Target, the crossover junction endodeoxyribonuclease RuvC from Castellaniella: MRFAEYLSSFTSAEIEAGLSAGDFPAIVTRPIDTSPVHARALLALDLGNYTGYAVRRRDGTIIHGTENFSPRKSWTPGQRWFRYRSWLSALIEREQIHVVTFERVVFGHSSASASDAYGGFKALTEMVADAHHCDLSSVAVPTIKKHWTGSGRAKKPDMIAEARRRGFRPDSDNAADALAILHWAIDQEGE

Starting minibinder: MLEELRRVPASDPDAVRALYAKVFRRVDDPADRALFRYYGGLLQGDAAERRMLINFMKLYVRFNQ

Modelled complex:
Amino acid sequence: MRFAEYLSSFTSAEIEAGLSAGDFPAIVTRPIDTSPVHARALLALDLGNYTGYAVRRRDGTIIHGTENFSPRKSWTPGQRWFRYRSWLSALIEREQIHVVTFERVVFGHSSASASDAYGGFKALTEMVADAHHCDLSSVAVPTIKKHWTGSGRAKKPDMIAEARRRGFRPDSDNAADALAILHWAIDQEGE
Amino acid sequence: MLEELRRVPASDPDAVRALYAKVFRRVDDPADRALFRYYGGLLQGDAAERRMLINFMKLYVRFNQ
């Protein structure tokens, strides 16, 4: 088993806790079923300082989590973007992603700062996906909400509740949103 | 290599950076190199973040023994 595969069995929150404590729980490694069911691996992203992610592997396994890119006082402005780019590139390589799907925000943001942040995450997602030869798509937020819950006006608690009803345990509302985006992208494969 | 990682003080940014560079040069797998680039960003952080990087490198070295 490779080191990157070992780490993929943990959520981002578990990794952060383990690195802070200097101790990782033992994981019983099972043989991975290498028989693919799907032609492509899918990545869904909920863009923002707390980036939600969800992956459906070619074997049908779904993983999800949240990565924190909120600026820290020790960072220069560019270091948030270098960290995001490096993280996304590592995820695409580790999970052998073919398609990246992200939420498309149609309406204006509440501030210039919020608009700038979304633009940065979107631009880097586009650049990294292109560098890895991934197909790239986007989906409007109301479309995701309607597909996931049945209502285009669903709120964060509704999105989380639906994830739990389907048997997922998202570590944040952003991870729940990423799961919703992923399931929309899965349904597009059937078309 | 593990002994160096156990002894390096997180309070010394230059020592941690030098040891990071030494370990990273020996990482060959593309996915592992990408993880090192990501966690290498902790070099810009405080002593707690540098401790996390040290612990990441310890984990990597132990895993590959």

All structures and binding changes described here were predicted computationally, and none was measured in the lab.

## Design 1: Tyr60Asp

Binder Tyr60, in helix 4, rested against target Phe3. Tyr60Asp impaired predicted binding, and the starting design remained the parent. No reliable pose emerged, but a short, charged side chain was probably a poor cover for an aromatic ring.

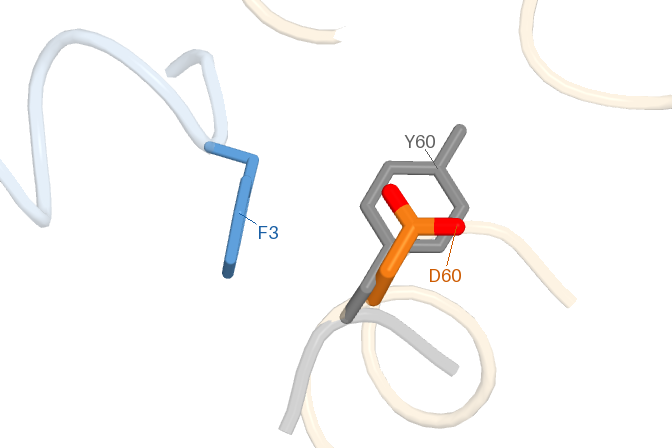
Tyr60Asp laid onto the parent's pose near target Phe3, with the old side chain gray, the new one orange and target residues blue. Throughout, dashed lines are the polar contacts of just the one model drawn; only those that persist from model to model count as bonds in the text.

## Design 2: Phe56Met

Phe56, also in helix 4, packed against target Phe3 and Leu19. Swapping in methionine gave a weaker predicted binder, which was set aside. Its placement was uncertain. Methionine kept the hydrophobic character, so its flexibility or shape may have been the problem.

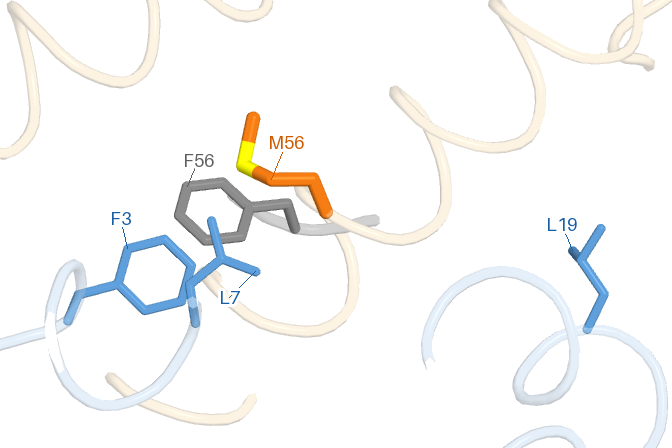
Phe56Met with target Phe3, Leu7 and Leu19.

## Design 3: Gly41Thr

Gly41, in helix 3, made a backbone hydrogen bond to target Arg83. With Gly41Thr, the predicted interaction was greatly reinforced, and this design became the parent. Threonine kept the bond and added packing against Arg83, plausibly filling space that glycine left empty. Elsewhere, binder Ala34 reached target Glu93, while binder Glu49 gained a hydrogen bond to Trp75 and a salt bridge to Arg83.

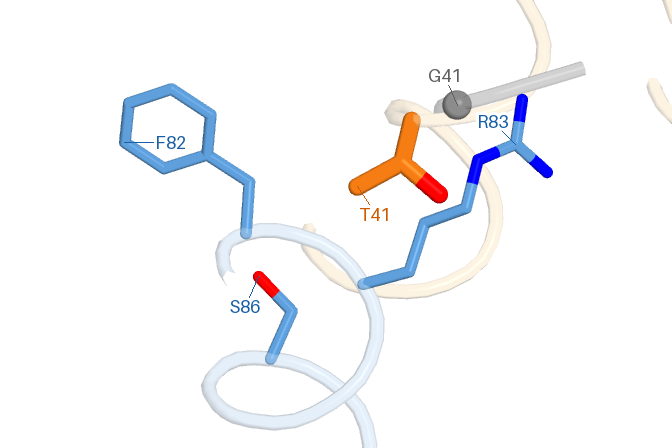
Gly41Thr with target Phe82, Arg83 and Ser86.

## Design 4: Ala31Glu

Ala31, early in helix 3, touched target Glu93. The Ala31Glu variant's predicted engagement faded sharply, and the edit was dropped. Glutamate formed a salt bridge with target Arg2 and packed on Glu93 and Arg94, while binder Glu49 lost a hydrogen bond to target Ser74. Repulsion from Glu93 may have outweighed the new bridge.

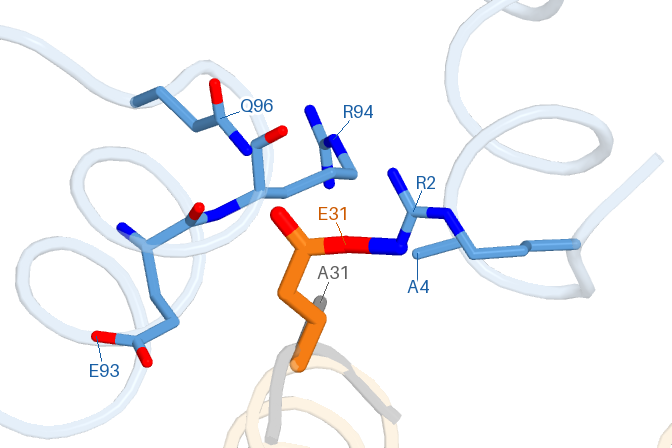
Ala31Glu with target Arg2, Ala4, Glu93, Arg94 and Gln96.

## Design 5: Leu42Ile

Leu42, in helix 3, only grazed target Arg83. Predicted binding under Leu42Ile was severely impaired, so leucine stayed. Isoleucine packed on Arg83 and made a backbone hydrogen bond to it, but binder Tyr39 lost target Leu19 and binder Gln44 lost target Gln79. Branching nearer the backbone may have unsettled these neighbors.

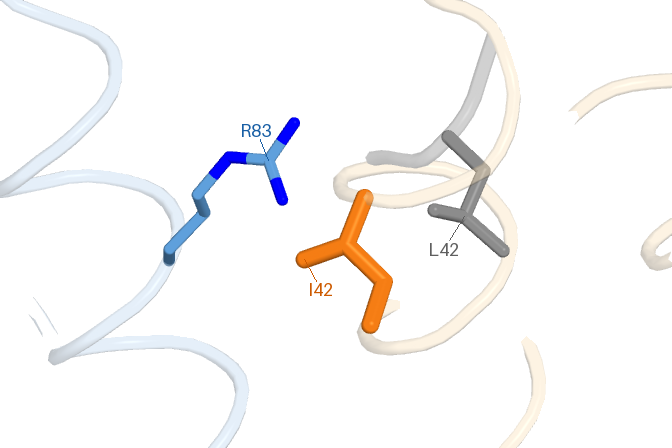
Leu42Ile with target Arg83.

## Design 6: Glu49Gln

Glu49, in helix 4, formed salt bridges with target Arg72 and Arg83 and hydrogen bonds with Ser74 and Trp75. The Glu49Gln variant was predicted to bind far more weakly than the parent and was discarded. It had no dependable pose. Since glutamine is nearly the same size, the lost charge was the likely cause.

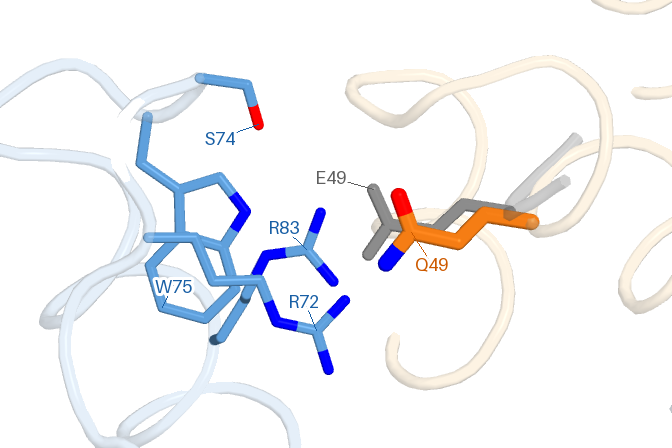
Glu49Gln with target Arg72, Ser74, Trp75 and Arg83.

## Design 7: Pro30Phe

Pro30, at the start of helix 3, brushed target Glu93. Pro30Phe badly impaired predicted binding and was not kept. The complex could not be modelled with confidence, and so light a contact explained little. Proline may have helped start the helix, or the ring may have been too bulky.

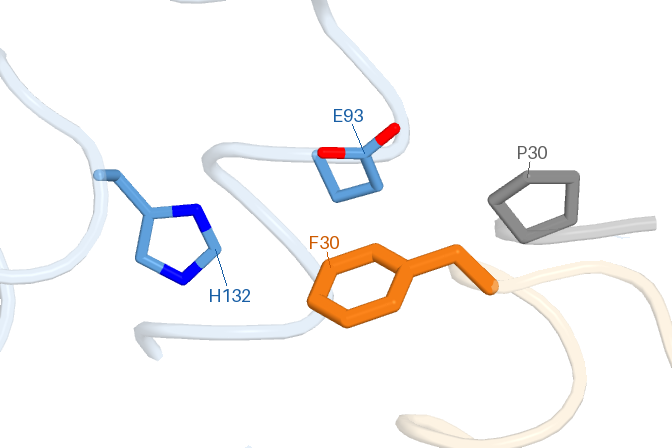
Pro30Phe with target Glu93 and His132.

## Design 8: Tyr38Leu

Tyr38, midway along helix 3, hydrogen-bonded to target Glu67 and lay against Ser86 and Trp87. Swapping in leucine left a much weaker predicted binder, so tyrosine stayed. No trustworthy pose was found. Leucine lacked both the hydroxyl and the aromatic ring, and either loss could have mattered.

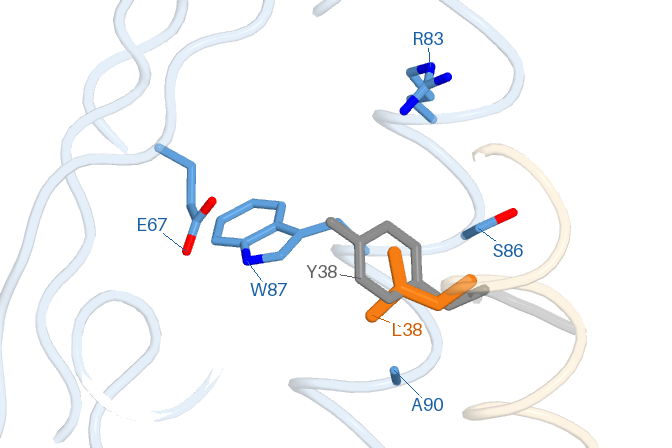
Tyr38Leu with target Glu67, Arg83, Ser86, Trp87 and Ala90.

## Design 9: Phe63Met

Phe63, near the end of helix 4, covered target Met1, Arg2, Phe3 and Tyr6. Phe63Met left the predicted interaction essentially undisturbed, and the parent was retained. Methionine held Phe3 and Tyr6 but let go of Met1 and Arg2, suggesting that the aromatic partners were the more useful ones here.

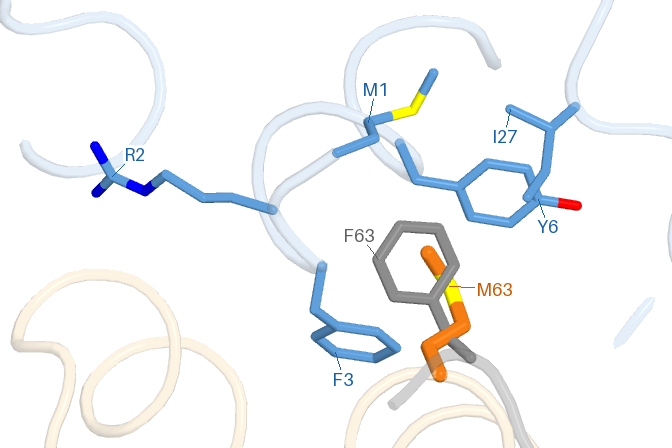
Phe63Met with target Met1, Arg2, Phe3, Tyr6 and Ile27.

## Design 10: Phe56Leu

The parent's Phe56 still sat against target Phe3 and Leu19. The Phe56Leu variant's predicted engagement intensified greatly, and it became the parent. Leucine kept the same partners, so the local contacts did not explain the gain. Its compact, branched shape may have fitted better than either a ring or methionine's flexible chain. Farther away, binder Ala31 gained packing on target Arg2 and Arg94, and binder Asp29 traded its salt bridge with Arg2 for packing.

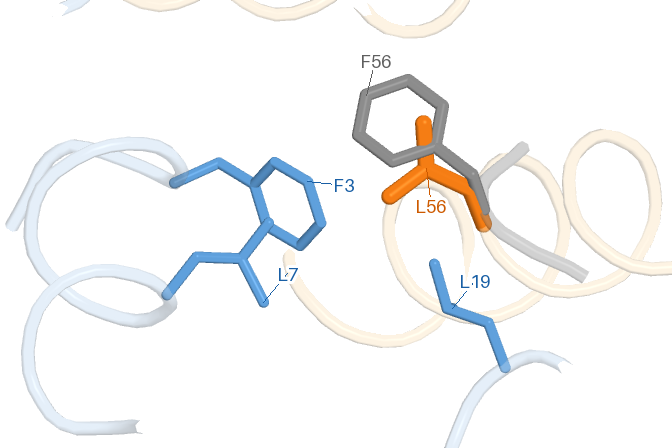
Phe56Leu with target Phe3, Leu7 and Leu19.

## Design 11: Asp32Ser

Asp32, in helix 3, packed on target Arg2 and Phe3 and hydrogen-bonded to the backbone of Phe3 and Ala4. Predicted binding under Asp32Ser was greatly impaired, and the edit was dropped. Serine kept only the bond to Ala4, while binder Pro30, Ala31 and Leu35 lost target Glu93, Arg2 and Ala4, respectively. A lone hydroxyl probably could not replace a carboxylate capping the start of the target's helix.

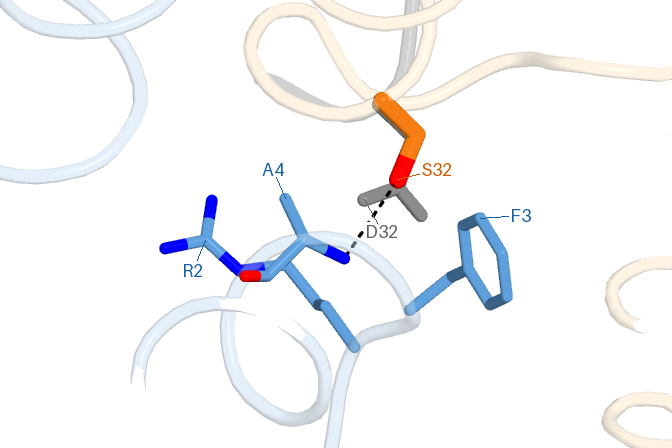
Asp32Ser with target Arg2, Phe3 and Ala4.

## Design 12: Thr41Ala

In this parent, Thr41 packed on target Phe82 and Arg83 and retained its backbone hydrogen bond to Arg83. The Thr41Ala variant was a far weaker predicted binder, so threonine stayed. Alanine touched the same residues but lost that bond, and binder Gln44 lost its backbone bond to target Gln79. Threonine's extra bulk may have set the spacing better than alanine or glycine could.

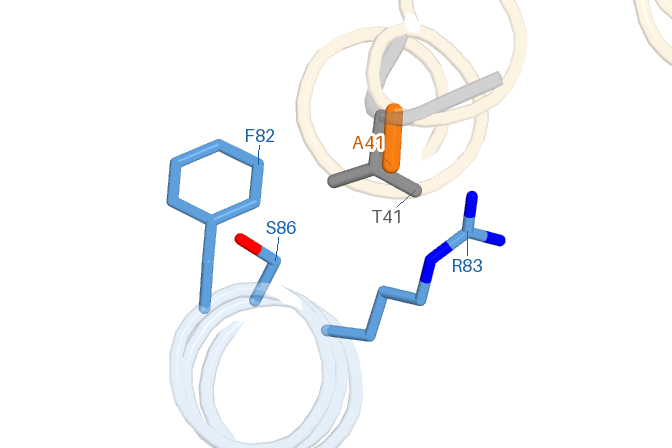
Thr41Ala with target Phe82, Arg83 and Ser86.

## Design 13: Asp32Glu

Asp32 bonded to the backbone of target Phe3 and Ala4, beside Arg2. Asp32Glu sharply impaired predicted binding and was set aside. Glutamate kept those bonds and gained a salt bridge to Arg2, as did binder Asp28 and Asp29. However, binder Pro30 lost target Glu93, and Ala31 lost target Arg2 and Arg94. The longer side chain may have pushed this end of helix 3 away.

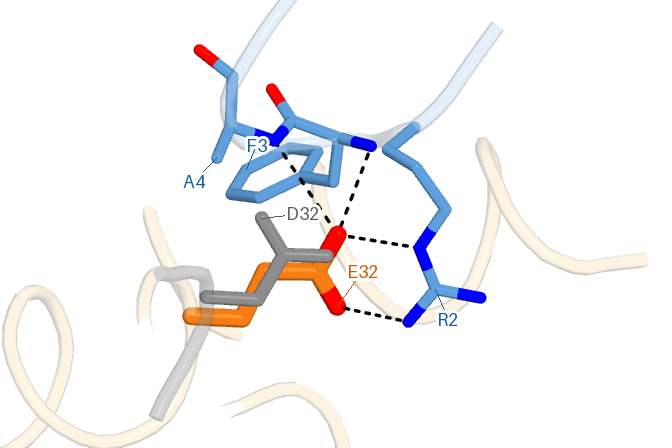
Asp32Glu with target Arg2, Phe3 and Ala4.

## Design 14: Glu49Val

Glu49 bridged target Arg72 and Arg83 and hydrogen-bonded to Trp75. Swapping in valine produced a much weaker predicted binder, which was discarded. Its position on the target was unresolved. Like glutamine, valine offered the arginines no opposite charge, which again suggested that they needed an acid.

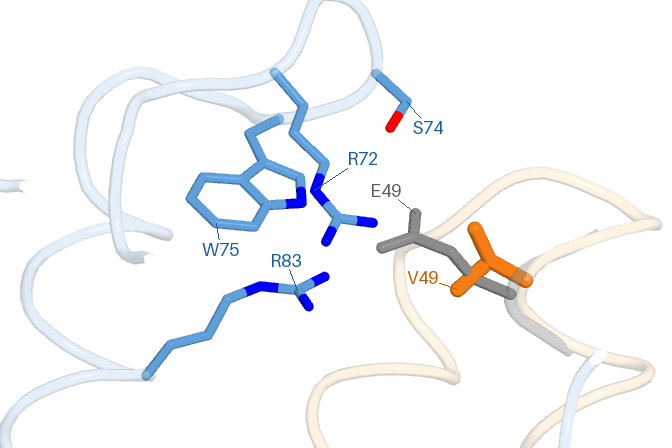
Glu49Val laid onto the parent's pose, with target Arg72, Ser74, Trp75 and Arg83.

## Design 15: Leu42Asp

Leu42 made only glancing contact with target Arg83. With Leu42Asp, the predicted interaction was heavily undermined, and the parent stood. Aspartate formed a salt bridge with Arg83, binder Thr41 gained a hydrogen bond to it, and binder Tyr39 reached target Ile15. These gains did not explain the decline. Leucine may have supported the binder's own packing in a way neither aspartate nor isoleucine could.

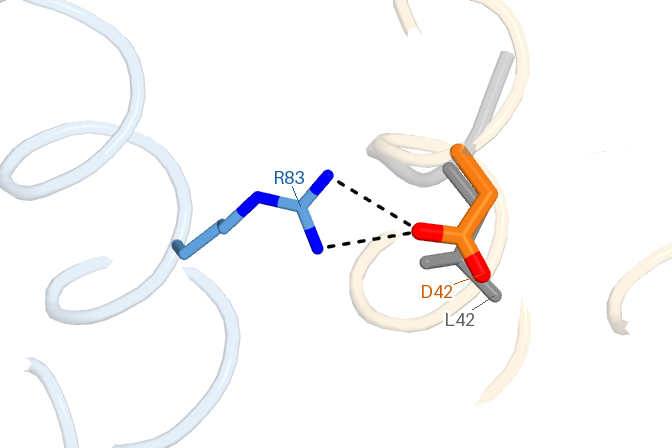
Leu42Asp with target Arg83.

## Design 16: Leu56Glu

Leu56 nestled against target Phe3 and Leu19. The Leu56Glu variant's predicted engagement fell steeply, so leucine stayed. No convincing pose emerged, but burying a charge among hydrophobic side chains would probably have been costly.

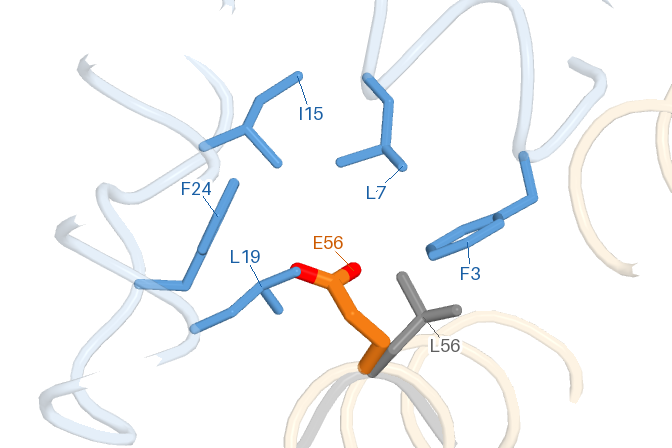
Leu56Glu laid onto the parent's pose, with target Phe3, Leu7, Ile15, Leu19 and Phe24.

## Design 17: Gln44Met

Gln44, late in helix 3, packed on target Gln79 and hydrogen-bonded to it through the backbone. Predicted binding under Gln44Met was roughly preserved, and the edit was not carried forward. Methionine kept those contacts and added target Phe82, while binder Tyr38 lost its packing on target Arg83. The glutamine's amide therefore seemed dispensable.

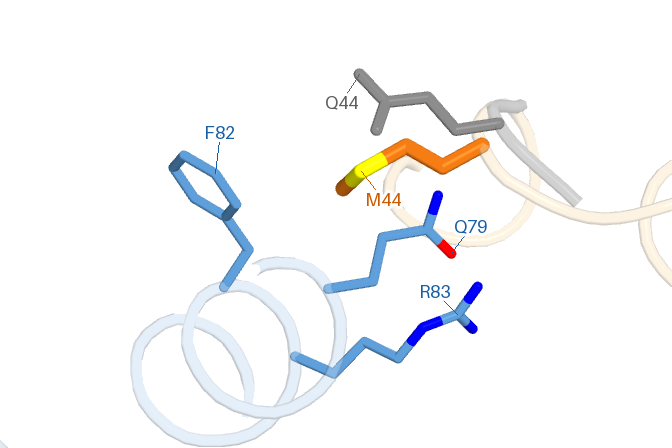
Gln44Met with target Gln79, Phe82 and Arg83.

## The resulting design

The best design was Gly41Thr/Phe56Leu, with a confidently modelled interface and far stronger predicted binding than the start.

Final sequence: MLEELRRVPASDPDAVRALYAKVFRRVDDPADRALFRYYGTLLQGDAAERRMLINLMKLYVRFNQ

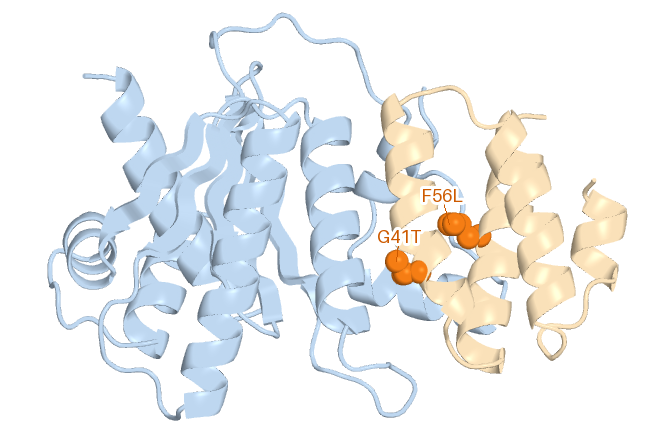
The final complex, with the target pale blue, the binder pale orange and the side chains that differ from the start as orange spheres.

## What the target wanted

The predictions favored hydrophobic cover for target Phe3, Tyr6 and Leu19. On the binder, leucine was the best residue tried at 56, tyrosine beat aspartate at 60, and either phenylalanine or methionine served at 63. Binder Leu35, Met52 and Leu59 also lined this surface but went untested.

Around target Arg83, the predictions favored threonine at binder position 41 and an acid at 49, where glutamate also reached target Arg72. They preferred tyrosine at 38, facing target Glu67 and Trp87, and aspartate at 32, against the backbone of target Phe3 and Ala4. Position 44 accepted glutamine or methionine.

The predictions argued against a charge at binder positions 56 or 60, a neutral residue at 49, and a smaller one at 41. They also favored keeping Pro30, Ala31 and Leu42, despite their modest contacts. Extra salt bridges were a poor guide, since those made from positions 31, 32 and 42 all came with much weaker predicted binding.